Editing a minibinder against a ParE-like toxin

The target is a ParE-like toxin domain-containing protein from Burkholderiaceae, possibly just one domain of it.

Target sequence: MQQGSEVVRCRKASSRGDTVGAAAERARLKASVAGAAIDLSAAAHLPAVLRRALKVLKRLEEGAHPLSLGAQILVRRGGDFSVPIGYSYRLLVDACTLRPTLFISHETYNGLV

Starting design: QSSIERSLEANRGDLEEVRDDPEATKIYIRILKLGEKGIKEMSEEERREMRRLIAEFERLLREQQQ

Predicted starting complex, target first:
């Protein structure tokens, strides 16, 4: 008799497709990063940061002003904008063109400003 | 959190720096409000006004520190 008086029929956690779905999602993310307007390699190993950066880049492409995206104005650097991407990254935007210019870690950013 | 509140928090340092200068404060709030409305592409007139306001704020900030 394999069991006691309680036959436990566990429903397996729904992780079906994680391996295949995860690979497909990474491929889509990699393609999106490769097509991005600027180099996102500073966060190449951080998918969540990359997705946030891509979302912000899309909003900028759609014409959203950086200040509507939570940007800080860099008044002592010509009025460029700095959009926070998570806690540890910044996306810089040119004051005149409103185009993204640089994606960098907060540590690198602090060394520049 | 409303977008203007997010902008105020993101730019708190500059707001604190000019807290005793009502003209500079008014210009800075105008900048933040104009940018917040830019959820969709701003008109060329609005973009020109934004650049003018930022330049004026930078001038006032520089004068404050002389």
């Amino acid at each position: 008799m394999q069991q006691g008086s309680e036959v436990v029929r566990c429903r397996k956690a729904s992780s079906r497709g994680d391996t295949v779905g995860a690979a497909a999602e990474r491929a889509r993310l990699k393609a999106s990063v490769a097509g991005a307007a600027i180099d996102l390699s500073a966060a190449a190993h951080l998918p969540a940061v990359l997705r946030r950066a891509l979302k912000v880049l899309k909003r900028l492409e759609e014409g959203a002003h950086p200040l509507s995206l939570g940007a800080q104005i860099l008044v002592r650097r010509g009025g460029d904008f700095s959009v926070p991407i998570g806690y540890s990254y910044r996306l810089l935007v040119d004051a005149c063109t409103l185009r993204p210019t640089l994606f960098i870690s907060h540590e690198t950013y602090n060394g520049l400003v | 959190q409303s977008s203007i509140e997010r902008s105020l928090e993101a730019n708190r340092g500059d707001l604190e720096e000019v807290r005793d200068d009502p003209e500079a404060t008014k210009i800075y709030i105008r900048i933040l409000k104009l940018g917040e409305k830019g959820i969709k592409e701003m008109s060329e007139e609005e973009r020109r006004e934004m650049r003018r306001l930022i330049a004026e704020f930078e001038r006032l900030l520089r004068e404050q520190q002389q």

The starting design has 66 residues in three helices. In helix 1, S7 hydrogen-bonds to the backbone of target L67, and N11 to that of target A71 and I73. Binder E17 forms a salt bridge with target R76. Helix 2 rests on target L67 and I73, the following loop meets target G63 and H65, and helix 3 reaches target V75 and F81.

Every structure and binding change here is computed by a model that judges predicted interfaces; nothing is measured. Each step edits the incumbent, the best design so far.

1. A24 and K37, in binder helix 2, have no steady contact with the target. Is the A24G+K37A variant a poorer binder than the starting design? Result: Yes, it is predicted to be far poorer. No reliable placement on the target emerges. Contacts cannot explain this, though glycine's flexibility may loosen the helix.

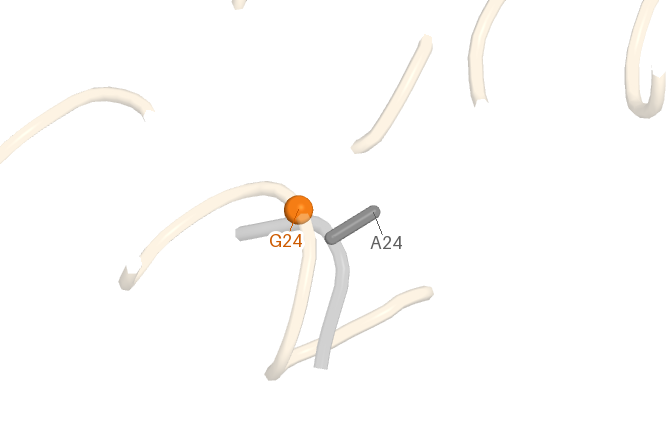
A24G, with no target residue near enough to draw; close-ups show old side chains gray, new ones orange and target residues blue. These views use one predicted model apiece and draw its polar contacts as dashes; the text follows the consensus of the predictions, so the two can differ.

2. Binder S3, in helix 1, grazes target S68, while A24 has no lasting partner. By your best estimate, does S3A+A24G strengthen, weaken or preserve binding? Result: It weakens predicted binding severely, again leaving the placement uncertain. Suspicion falls on the shared A24G, although neither step tests it alone.

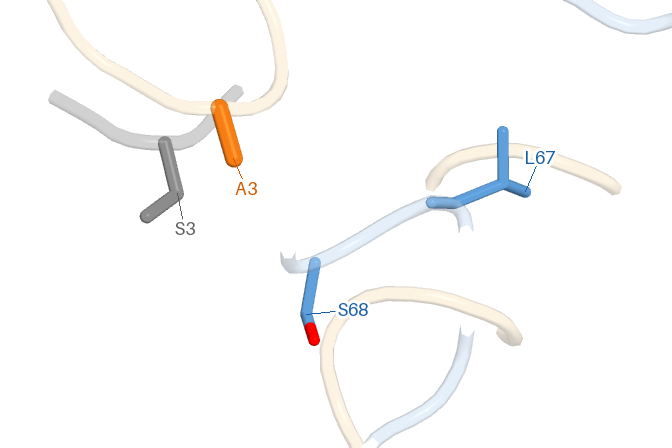
S3A beside target L67 and S68.

3. Binder A10, in helix 1, brushes target G70, A71 and Q72; E36, in helix 2, brushes target L67 and S68. Is A10G+E36K an upgrade for binding? Result: No, it is a large predicted downgrade, with no trustworthy complex. Glycine may destabilize helix 1, or lysine's charge may sit badly beside the target's leucine.

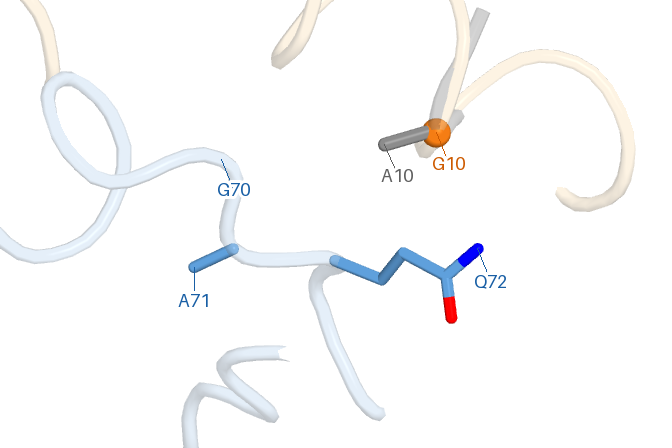
A10G beside target G70, A71 and Q72.

4. Binder Y28, in helix 2, leans on target I73, and I54, in helix 3, on target F81. Which direction does binding move with Y28F+I54V? Result: Sharply downward, in the prediction. The binder finds no convincing position. These edits remove only a hydroxyl and a methyl group, so packing here may be sensitive to shape.

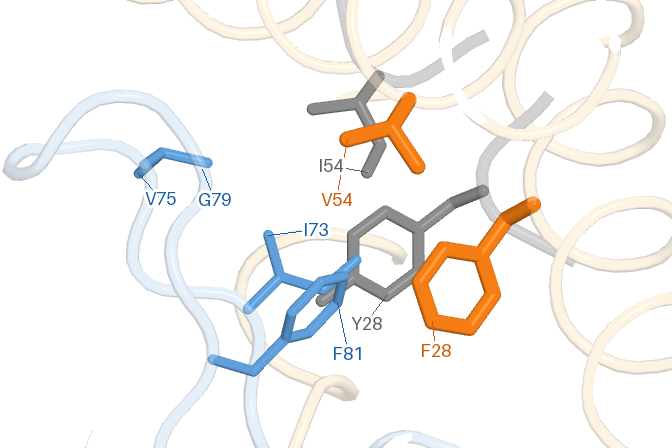
Y28F+I54V near target I73, V75, G79 and F81.

5. Binder D14, in helix 1, skims target I73 and V75; R51, in helix 3, skims target C96. Does D14E+R51E reduce the binder's hold? Result: Yes, the modelled hold is greatly reduced, and its geometry is unresolved. Such faint contacts explain little, though reversing a charge could disturb the binder itself. The starting design remains the incumbent.

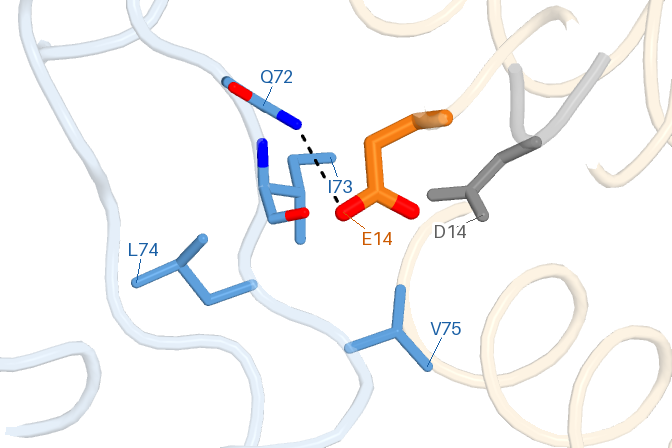
D14E beside target Q72, I73, L74 and V75.

6. Binder Y28 lies against target I73, and E36 sits at the edge of target L67 and S68. Is the Y28M+E36M variant a poorer binder than the incumbent? Result: No, it is predicted to be better, and it becomes the incumbent. M28 keeps the target I73 contact, and M36 settles against target L67 and S68. Binder A10 gains target Q72, while the loop after helix 2 rearranges its hydrogen bonds. Flexible, nonpolar methionine plausibly suits this hydrophobic surface, but the two edits share the credit.

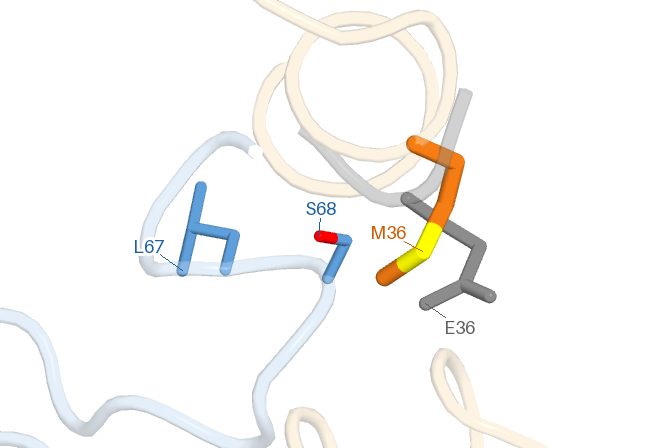
E36M beside target L67 and S68.

7. In helix 1, binder S3 brushes target L67 and S68, and I4 has no steady partner. Would you expect S3A+I4L to strengthen, weaken or preserve binding? Result: It strengthens binding, by this estimate, and is carried forward. A3 nestles against target S68 and L4 stays free, while binder E17 loses its salt bridge to target R76 and K40 leaves target G63. Both new residues favor helices more than the old ones, which may steady this end. S3A's presence here also points further toward A24G in step 2.

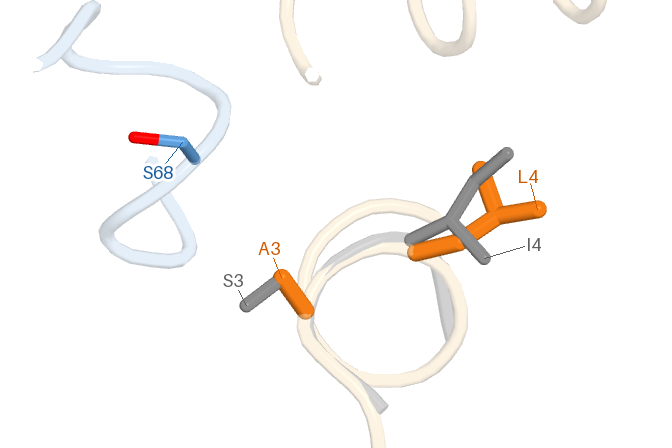
S3A+I4L near target S68.

8. Binder M42, in the loop after helix 2, grazes target H65, and I54 now rests on target I73. Is M42T+I54L an upgrade over the incumbent? Result: No, it is a predicted sideways move, and the incumbent stays. T42 has no steady contact, while L54 keeps target I73, as a similar hydrophobic side chain might. Gains at target Q72 and V75 may offset losses at target A64 and H65.

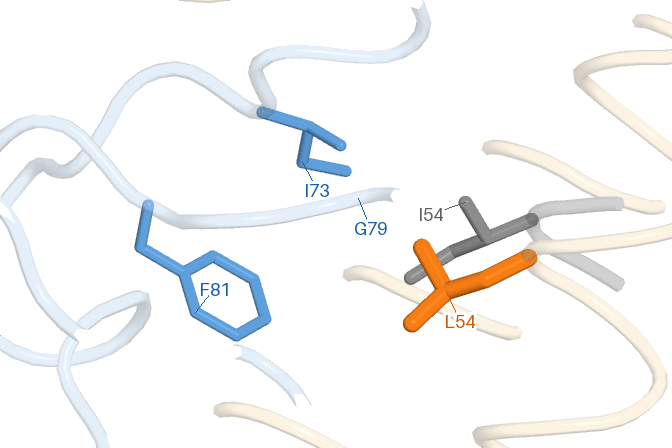
I54L near target I73, G79 and F81.

9. Binder K40, in that same loop, lightly meets target E62 and G63, while I54 touches target I73. Which way does binding move with K40E+I54L? Result: Steeply downward, as computed. Both positions keep their contacts; binder L61 gains target V75, and M50 loses target L67. Since step 8 tolerates I54L, K40E is the likelier cause, perhaps because its negative charge repels target E62.

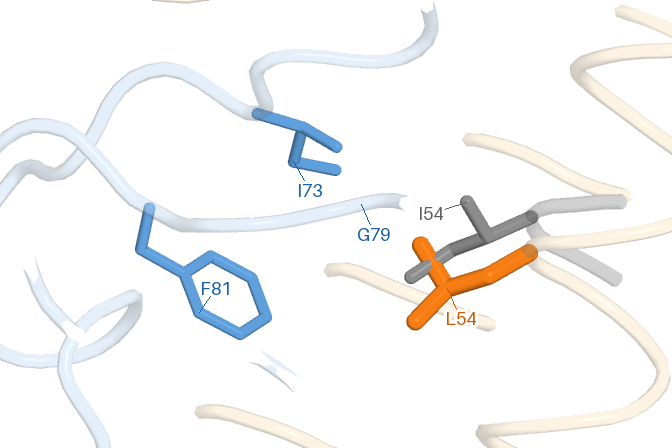
I54L with target I73, G79 and F81.

10. Binder R19, in the loop after helix 1, has no lasting target contact; I31, in helix 2, skims target L67 and I73. Does R19K+I31G reduce the binder's hold? Result: No, the predicted hold becomes firmer, making this the incumbent. Neither new residue adds a contact, but the binder shifts. Its A3 now meets target L69, and L4 and S7 lie against target L67, which binder L32 and M36 release. S7 also gives up its hydrogen bond to that leucine's backbone. Removing bulk at position 31 may permit this reseating, though R19K's part is unknown.

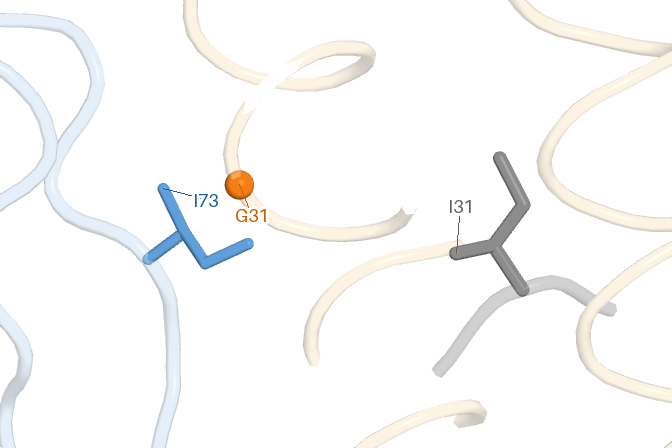
I31G near target I73, with the old binder laid onto the new pose.

11. Binder I27, in helix 2, presses on target V75, and the loop's I39 on target H65 and S68. Is the I27L+I39K variant a poorer binder? Result: Yes, it is predicted to be poorer and is set aside. L27 keeps target V75 and adds target G78, but K39 holds no steady contact, and binder K40 loses its hydrogen bond to target E62. Despite gains elsewhere, replacing the loop's hydrophobic anchor with a charge probably costs more.

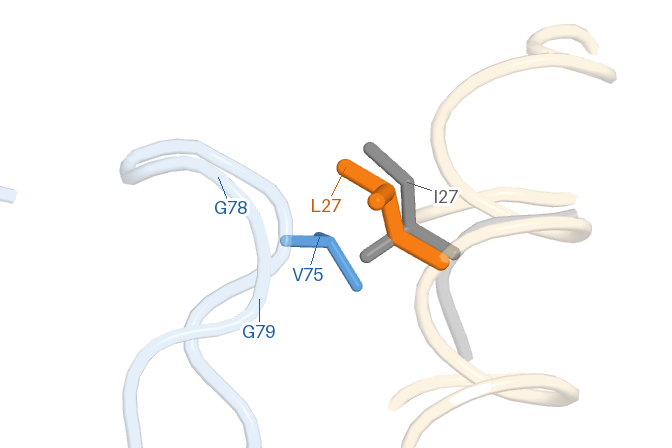
I27L beside target V75, G78 and G79.

12. Binder D14 brushes target Q72 and I73; K40 hydrogen-bonds to the backbone of target E62 and rests on target G63. Does D14Q+K40H strengthen, weaken or preserve binding? Result: It weakens it greatly, by this estimate. Q14 bonds to the backbone of target I73 and touches target V75, while H40 only grazes target G63. The binder moves, and its A3, L4 and S7 lose their packing on target L67 and L69, which may outweigh the new bond.

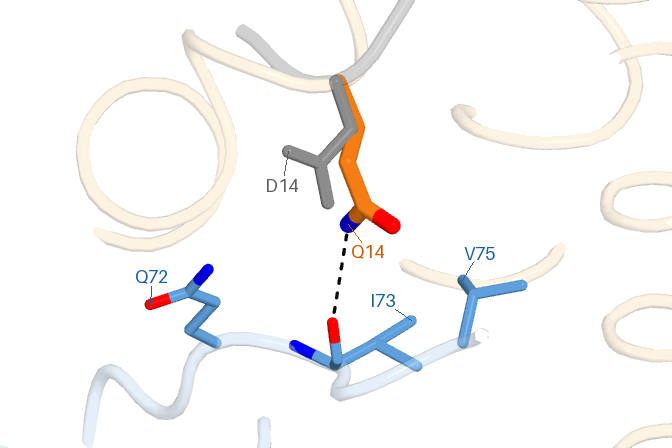
D14Q beside target Q72, I73 and V75.

13. Binder L34, in helix 2, skims target H65, and K40 holds target E62 and G63. Is L34W+K40H an upgrade? Result: No, the model calls it a sideways move, so the incumbent stands. W34 stays peripheral despite its size, and H40 has no steady partner. Lysine's contacts thus seem dispensable, making D14Q the likelier trouble in step 12, unless tryptophan compensates here.

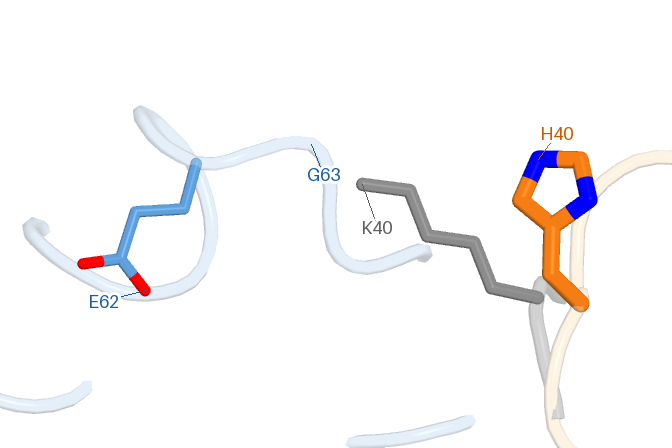
K40H near target E62 and G63.

14. Binder E17, in the loop after helix 1, hydrogen-bonds through its backbone to target R76; M50, in helix 3, grazes target L67. Which direction does binding move with E17H+M50E? Result: Far downward, in the prediction. Neither new residue keeps a steady contact. Binder D14 gains a bond to target Q72, but I39 loses target H65 and K40 loses target E62. Removing an acid near arginine, or adding one near leucine, could be responsible.

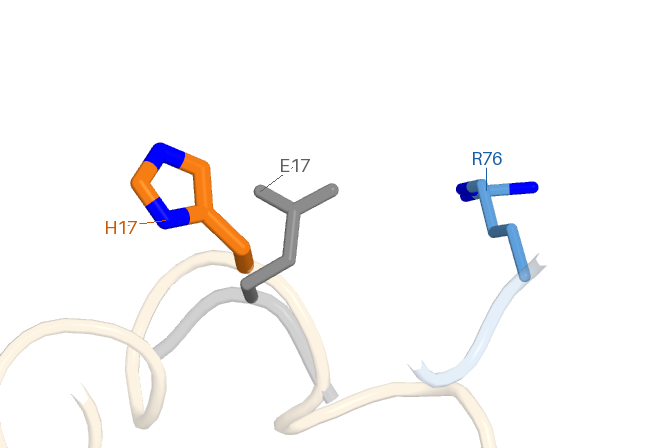
E17H near target R76.

15. At the start of helix 1, binder A3 sits on target L69 and L4 on target L67. Does A3P+L4I reduce the binder's hold? Result: No, the computed hold is about the same, and the incumbent is kept. P3 retains target L69 and adds a backbone hydrogen bond with target G70, while I4 moves to target S68. Binder S7 gains bonds to the target backbone too, without evident benefit. Proline often fits a helix's first turn, which may explain the tolerance.

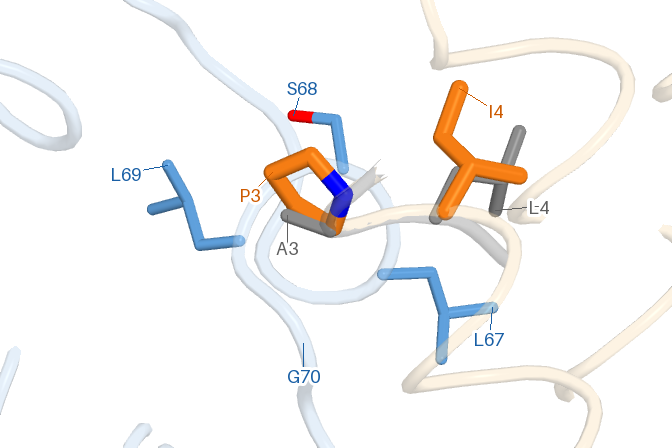
A3P+L4I beside target L67, S68, L69 and G70.

16. Binder S7 lies against target L67 and G70 and bonds to the backbone of target A71; the loop's D21 forms a salt bridge with target R76. Is the S7D+D21E variant a poorer binder? Result: Yes, it is predicted to be far poorer. E21 preserves the bridge, but D7 keeps only target G70, and binder A3 and L4 lose their target leucines. Aspartate is the likelier cause: unlike serine, its charged side chain cannot donate a hydrogen bond to a backbone carbonyl.

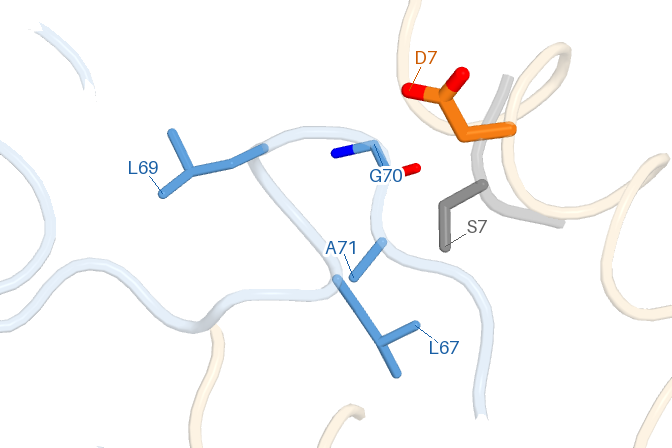
S7D beside target L67, L69, G70 and A71.

The best design comes from step 10 and carries S3A+I4L+R19K+Y28M+I31G+E36M. It is predicted to bind far better than the start, with a confidently modelled interface.

Final design: QSALERSLEANRGDLEEVKDDPEATKIMIRGLKLGMKGIKEMSEEERREMRRLIAEFERLLREQQQ

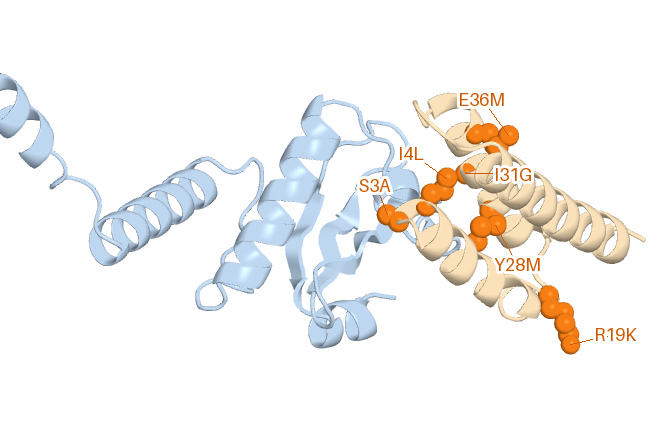
The final complex, with the target pale blue, the binder pale orange and side chains that differ from the start as orange spheres.

The predictions favor a binder that covers the target's hydrophobic patches and hydrogen-bonds to the backbone between them. Binder A3 and L4 supply nonpolar contact with target L69 and L67. Small, neutral S7 bonds to target A71, and N11's amide to target A71 and I73. Nonpolar A24, I27, M28 and L32 cover target I73 and V75, with little bulk at position 31. At the edges, binder E17's backbone and acidic D21 engage target R76, while hydrophobic I39 rests on target H65 and S68. Binder K40 reaches target E62 and G63, though histidine can be tolerated there.

The predictions disfavor glycine at binder positions 10 and 24, acids at 7, 40 and 50, lysine at 39, and longer side chains at 14. Each warning is an inference from paired edits. They also favor preserving helix 1's seat on the target's leucines over adding a hydrogen bond that displaces it.